# Editing a minibinder against a chagasin domain protein

The target is a proteinase inhibitor I42 chagasin domain-containing protein from Pandoraea.

Target sequence: MDTTGVAWRAALFAVCMLGASTAGASPPFPPDTIEVEAAVGQKVPIWEQSNYSVLCRDLGTPTFELDSKPALGEVTPEWITYTVPVGQRCEQMKFSGMIVWYQAGSTPGTDEVVWTVGFPREFGSRTPGSGEHRVTTKIVIR

Starting binder: MTKYYRISDDIRARVRDDERDGEPTTTVTIIRQEPNEPVIVRSIEFPGPMDDPRRQAREALDIFLGR

Computed backbone of the complex, before any changes:
Amino acid sequence: MDTTGVAWRAALFAVCMLGASTAGASPPFPPDTIEVEAAVGQKVPIWEQSNYSVLCRDLGTPTFELDSKPALGEVTPEWITYTVPVGQRCEQMKFSGMIVWYQAGSTPGTDEVVWTVGFPREFGSRTPGSGEHRVTTKIVIR
Amino acid sequence: MTKYYRISDDIRARVRDDERDGEPTTTVTIIRQEPNEPVIVRSIEFPGPMDDPRRQAREALDIFLGR
């Protein structure tokens, strides 16, 4: 007389405990949360971006949208010209870019801002939101 | 299709199928993220569909590093 269920208990549990993180998983790309320190009154750069093609074509100026206002400082974009270094493809050519700045105010403390960078004139992306990236910046002002 | 490469502790690359004006392209994005430094993002577009993503990533990396 054989009844069920006596041989199955022990063999299946050993493998599942090793998969706490998936192999090859990456943090968000680009990062969606960054941390910044600034002195009172300091202006610090938090992000720099430029885009161009290997055919030496400017892919357009990144866009900036402020999604939430910071309480203790100010976030501002600055549109820049990136010059390709000598010795590279497209050397010495100039392409549109952007730096994002945080200007700390006069009050120490913690601050947080949410903003979005976008890629104007990007066509044909099949991934929703692929031309935009939302960033949360956490700031400690000292 | 999207491929990700970790080049170093601070530098990562993404190679992605993309499109411009109805034509297939491949976009390589290189980021550098270091503590207390600005995040640097550079996207470099190649004509045509993804072909050899490791080679395309290396070319974009050389451009990013100034080589």
């Amino acid at each position: 007389m054989d009844t069920t269920g006596v041989a199955w208990r022990a063999a299946l549990f050993a493998v599942c405990m090793l998969g706490a993180s998936t192999a090859g998983a990456s943090p968000p790309f680009p990062p969606d949360t960054i941390e910044v320190e600034a002195a009172v009154g300091q202006k610090v750069p938090i992000w720099e971006q430029s885009n161009y093609s290997v055919l030496c074509r400017d892919l357009g100026t990144p866009t900036f949208e402020l999604d939430s206002k910071p309480a203790l400082g100010e976030v501002t974009p600055e549109w820049i010209t990136y010059t390709v270094p000598v010795g590279q493809r497209c050397e010495q050519m100039k392409f549109s870019g952007m730096i994002v700045w945080y200007q700390a105010g006069s009050t120490p403390g913690t601050d947080e801002v949410v903003w979005t960078v976008g890629f104007p004139r990007e066509f044909g992306s099949r991934t929703p939101g692929s031309g935009e990236h939302r960033v949360t910046t956490k700031i400690v002002i000292r | 299709m999207t491929k990700y490469y970790r080049i170093s502790d601070d530098i990562r690359a993404r190679v992605r199928d993309d499109e411009r004006d109805g034509e297939p392209t491949t976009t390589v994005t290189i980021i550098r993220q270091e503590p207390n430094e600005p995040v640097i993002v550079r996207s470099i577009e190649f004509p045509g569909p993804m072909d050899d993503p490791r080679r395309q990533a290396r070319e974009a990396l050389d451009i990013f590093l100034g080589r």

All structures and outcomes here are model predictions rather than laboratory measurements.

## The binder's sheet and its surroundings

Q: What does R14M/T29R do on binder strands 2 and 3?

A: Predicted affinity is lower than at the start. Both positions still touch target Phe29, and Arg29 adds contacts with target Phe119 and His133. However, the binder shifts and loses hydrogen bonds from positions 12, 14 and 43, perhaps to accommodate the long arginine.

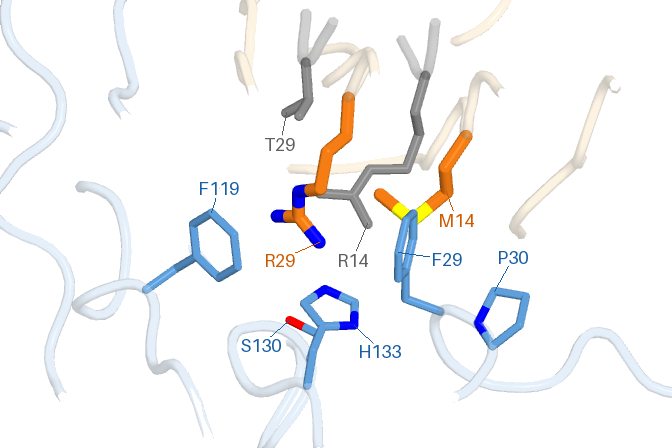
R14M/T29R near target Phe29, Phe119 and His133, with old side chains gray, new ones orange and target residues blue. In every panel, a dashed line is a polar contact in that particular model; the text goes by what most predictions agree on, which may be fewer bonds.

Q: How does N36R/D62L, in a loop and the helix, fare?

A: Predicted binding is greatly reduced, and the mutant cannot be placed reliably. Both original residues only graze the target, so their contacts do not explain it.

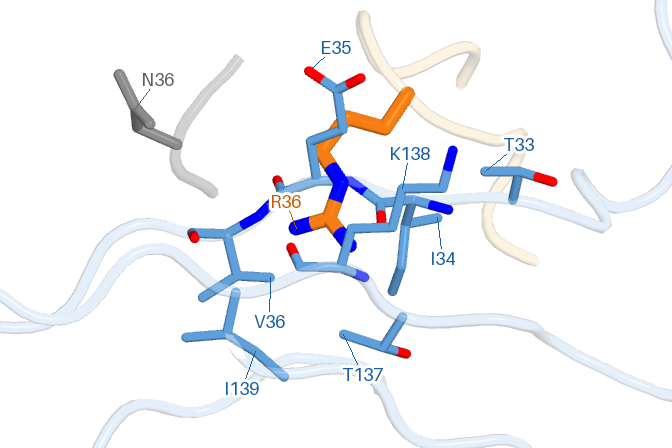
N36R overlaid on the earlier pose, near target Ile34, Glu35 and Lys138.

Q: What about R20Q/I31W, on strands 2 and 3?

A: This is expected to be a weaker binder, of uncertain placement. Arg20 had hydrogen-bonded to the backbone of target Arg121. Tryptophan may be too bulky for the space Ile31 fills against target Phe29, Pro30 and Pro31.

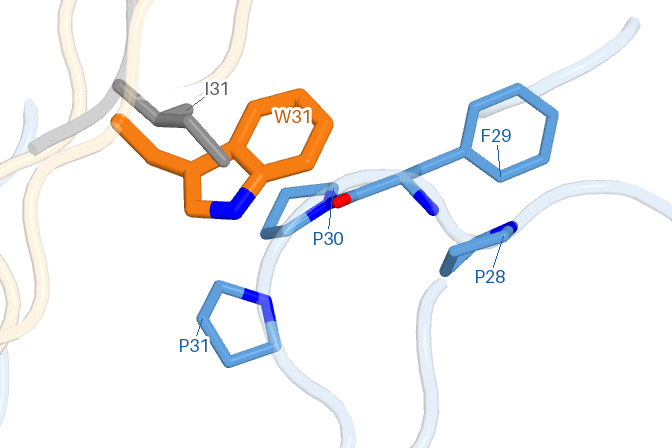
I31W beside target Phe29, Pro30 and Pro31.

Q: What follows from E19R/V41S, on strands 2 and 4?

A: Predicted binding is improved, and this mutant becomes the incumbent. Ser41 keeps the backbone pairing with target Glu48 and Ser50 and hydrogen-bonds to target Gln49, which valine merely rested against. That polar match may outweigh the lost salt bridge from Glu19 to target Arg126, though neither edit is tested alone.

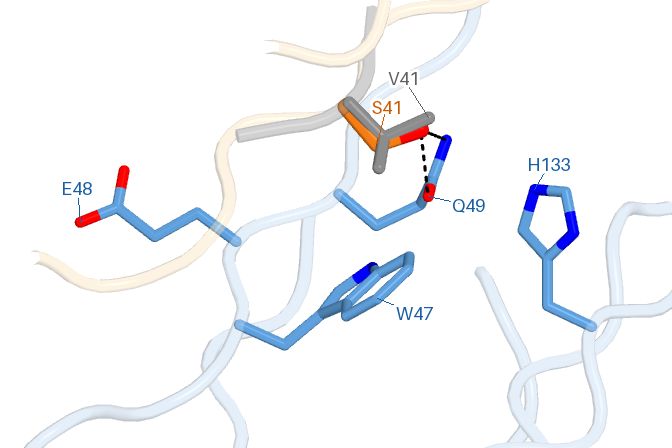
V41S beside target Trp47, Glu48 and Gln49.

Q: How does R14V/V39A, shortening side chains on those same strands, compare?

A: It is inferior by the score. Ala39 keeps its backbone pairing, but Val14 no longer reaches target Phe29 or Ser130. Binder Ile31 also leaves Phe29, so poorer coverage of that ring may contribute.

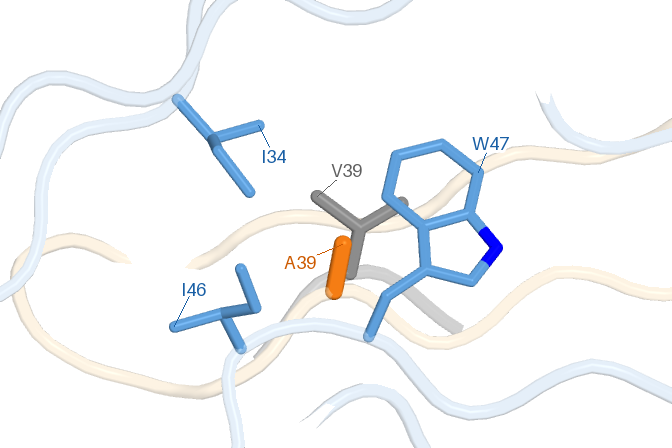
V39A near target Ile34, Ile46 and Trp47.

Q: And R14F/R16A/G66Y, on strand 2 and the terminal loop?

A: Together they are predicted to be harmful. Phe14 lies against target His133 instead of Phe29, Ala16 loses target Ser130, and Tyr66 only skims the surface. In the shifted pose, binder Tyr4 and Ile31 leave Phe29 too.

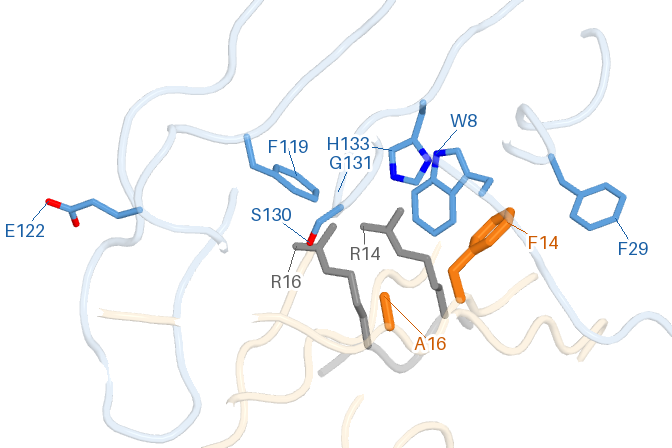
R14F/R16A near target Phe29, Ser130 and His133.

## Along the paired strands

Q: What happens with S41R/E45R on strand 4?

A: Predicted affinity is far lower, with no dependable pose. Both positions pair with the target's backbone in the incumbent. Arginines may crowd this seam, and the serine hydroxyl that bonded to target Gln49 is gone.

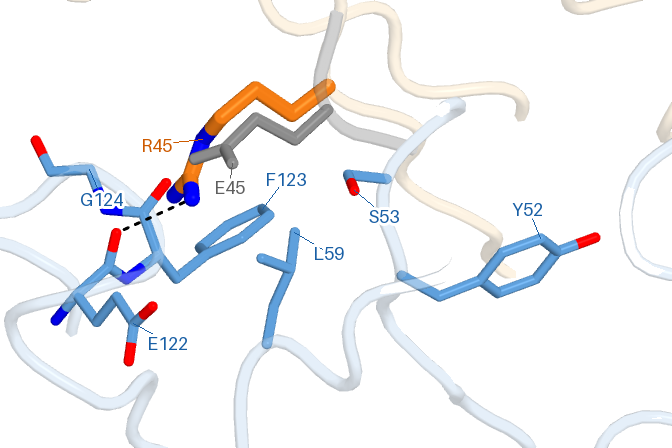
E45R near target Tyr52, Ser53 and Leu59.

Q: What does A13D/D21A/S41D do across strand 2, a loop and strand 4?

A: The mutant is expected to be a much weaker binder, and its placement is unresolved. Asp41 might bury a charge against target Trp47, near acidic Glu48. Binder Ala13 and Asp21 had little contact, but their edits could also matter.

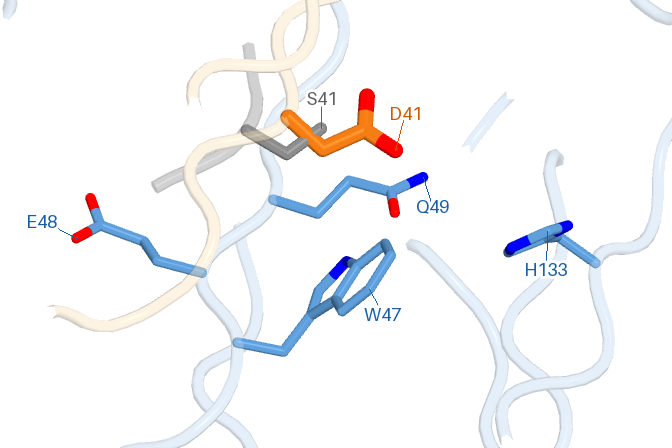
S41D beside target Trp47, Glu48 and Gln49.

Q: How does R20D/I40L/I44V, on strands 2 and 4, turn out?

A: Predicted binding is sharply reduced. Arg20 formed a salt bridge with target Glu122, which aspartate loses and may repel. Leu40 and Val44 keep similar contacts, making the charge reversal a plausible but unproven cause.

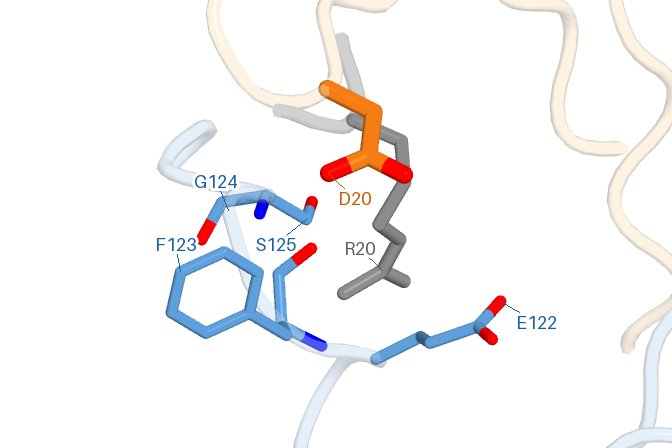
R20D near target Glu122 and Phe123, with the old binder overlaid on the new pose.

## The sheet facing target Phe29

Q: What comes of R16E/I31V/Q33T, on strands 2 and 3 and the following loop?

A: Predicted affinity is higher, and all three edits carry forward. Glu16 hydrogen-bonds to target Ser130, and binder Arg14 gains a bond to the backbone of target Glu132. Val31 keeps target Phe29 but touches less overall, and Thr33 releases target Ile34, so the contacts do not clearly explain the gain.

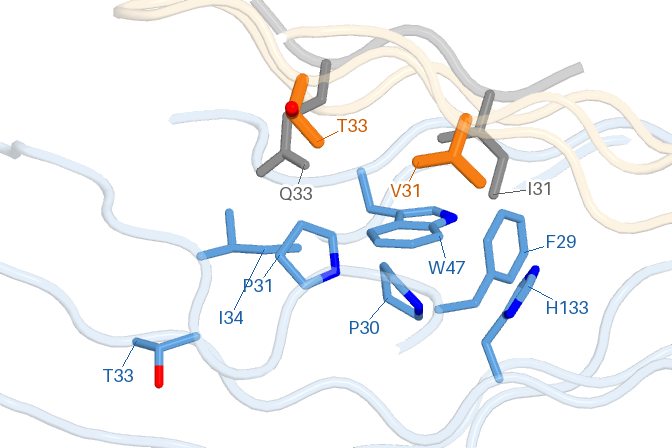
I31V/Q33T near target Phe29, Pro31 and Ile34.

Q: What is the effect of R12S/R14M/T27V on these strands?

A: The mutant is superior by the score and becomes the incumbent. Ser12 still touches target Phe29, Met14 spans target Phe29 and His133, and Val27 newly meets target Phe119. Nonpolar side chains plausibly suit these rings, and binder Arg6 gains a salt bridge to target Asp32. R14M also appeared in the first, inferior mutant, so its company evidently matters.

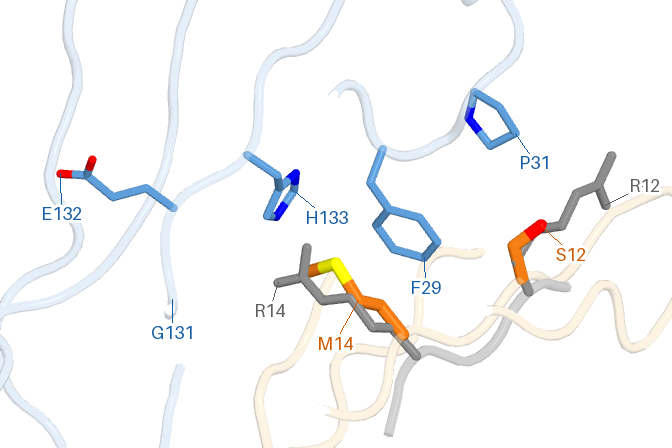
R12S/R14M near target Phe29 and His133.

## Strand 4 and its neighbours

Q: How does V39I/E45K, at either end of strand 4, fare?

A: It is predicted to be very harmful, leaving no trustworthy pose. Val39 had fitted against target Ile34 and Trp47, and Glu45 against target Ser53 and Leu59. Both mutants with a positive residue at 45 fare badly, though each carries another edit.

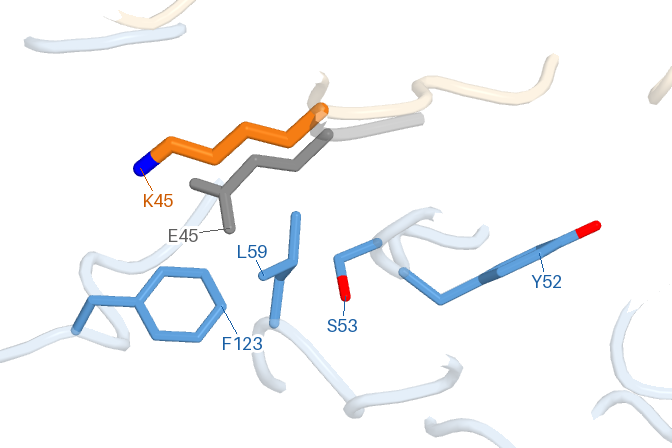
E45K near target Tyr52, Ser53 and Leu59.

Q: What about Y4Q/R42M/I44Y, on strands 1 and 4?

A: Predicted binding is reduced. Gln4 bonds to the backbone of target Phe29 and Tyr44 meets target Tyr52, but Met42 cannot make arginine's hydrogen bonds to target Ser50 and Tyr82. The binder also moves, separating Val27 from target Phe119.

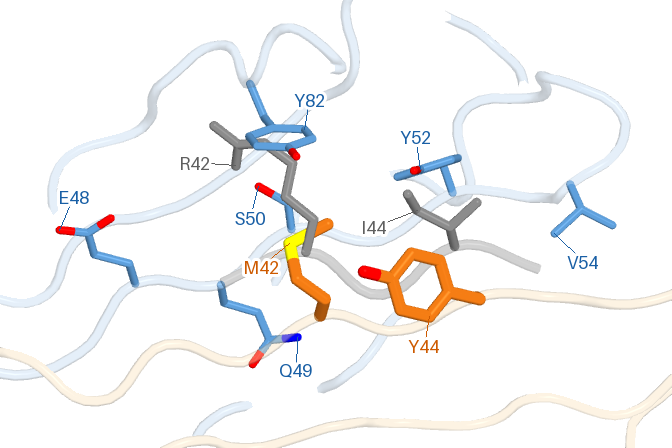
R42M/I44Y near target Ser50, Tyr52 and Tyr82.

Q: What does V39P/S41V do within strand 4?

A: Predicted affinity is much lower. Proline has no backbone NH, and the bond to target Ile46 disappears, while Val41 gives up the bond to target Gln49. The pose changes, and salt bridges to target Asp32 and Arg57 break.

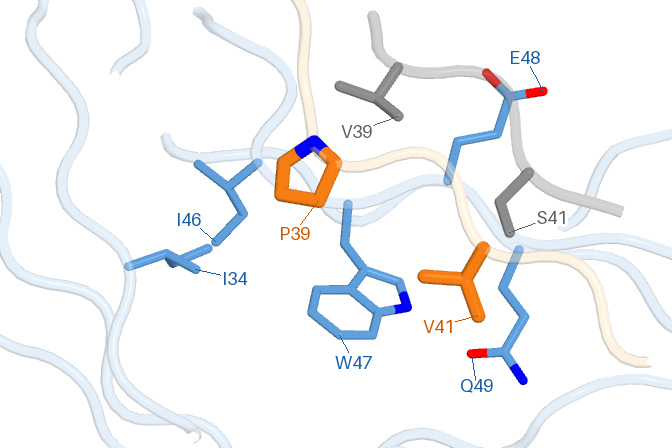
V39P/S41V beside target Ile46, Trp47 and Gln49.

## The sheet and the helix end

Q: How does E16H/V31L/F64Y, spanning sheet and helix, compare?

A: It is far inferior by the score. His16 loses glutamate's salt bridge to target Arg121 and its bond to the backbone of target Gly131. Leu31 stays on target Phe29 and the backbone of Tyr64 bonds to target Gln88, but the displaced binder loses contacts with target Arg57.

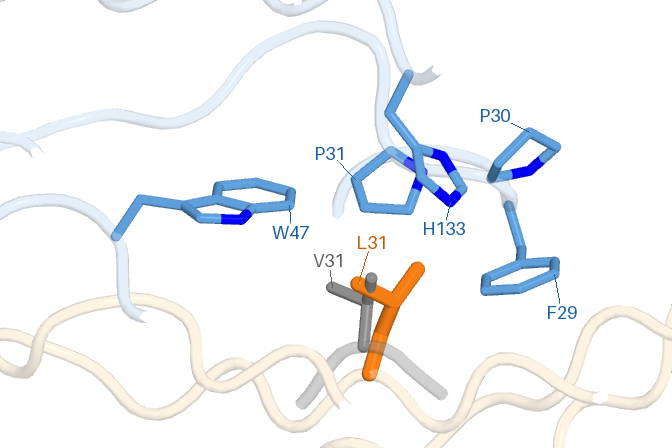
V31L near target Phe29, Pro31 and Trp47.

Q: And I44T/F64M, on strand 4 and the helix?

A: This is expected to be a far weaker binder. Both original residues scarcely meet the target, and Met64 even adds a backbone bond to target Gln88, so local contacts explain little. Altered packing within the binder might cause the accompanying shift, which parts Arg6 from target Asp32 and Val31 from target Trp47.

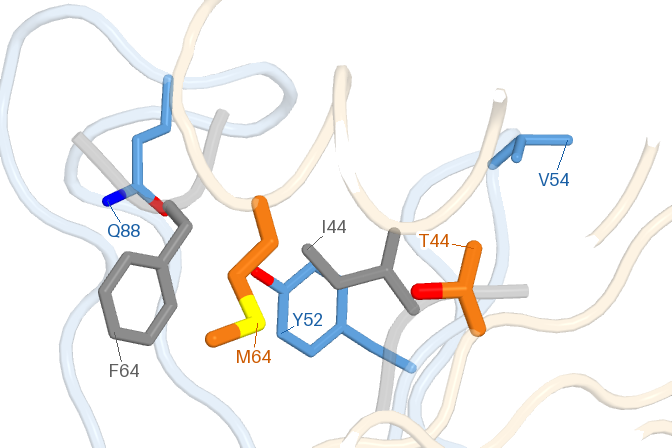
I44T/F64M near target Tyr52, Val54 and Gln88.

## The whole interface

The best design carries R12S/R14M/R16E/E19R/T27V/I31V/Q33T/V41S, and its predicted affinity is far higher than the starting binder's.

Final binder: MTKYYRISDDISAMVEDDRRDGEPTTVVTIVRTEPNEPVISRSIEFPGPMDDPRRQAREALDIFLGR

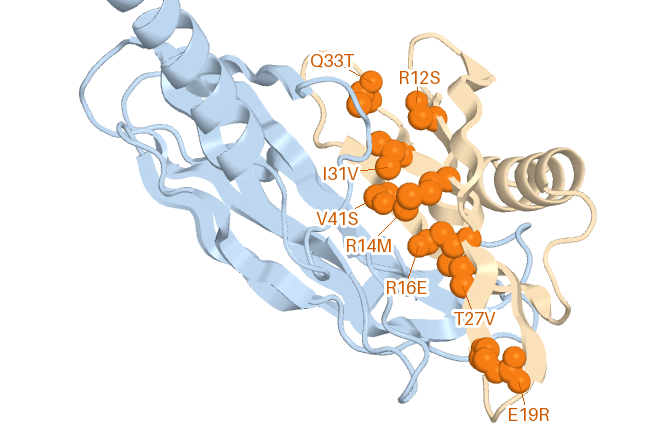
The final complex, with the target pale blue, the binder pale orange and changed side chains as orange spheres.

The predictions favor a binder strand whose positions 39, 41, 43 and 45 pair with the target's backbone from Ile46 to Val54. Along it, they prefer valine at 39, a small hydroxyl at 41 for target Gln49, hydrogen-bonding Arg42 and Ser43, and retention of Ile44 and Glu45.

Across the sheet, they favor moderate nonpolar side chains at 14, 27 and 31 against target Phe29, Trp47, Phe119 and His133. Around these sit complementary charges: binder Arg6 for target Asp32, Glu16 and Asp18 for target Arg121, and Asp21 for target Arg57.

Because the edits come in groups, individual preferences remain inferences. With that caution, the predictions argue against proline at 39, charge at 41, positive charge at 45, extra bulk at 31, and replacing Arg20 or Phe64.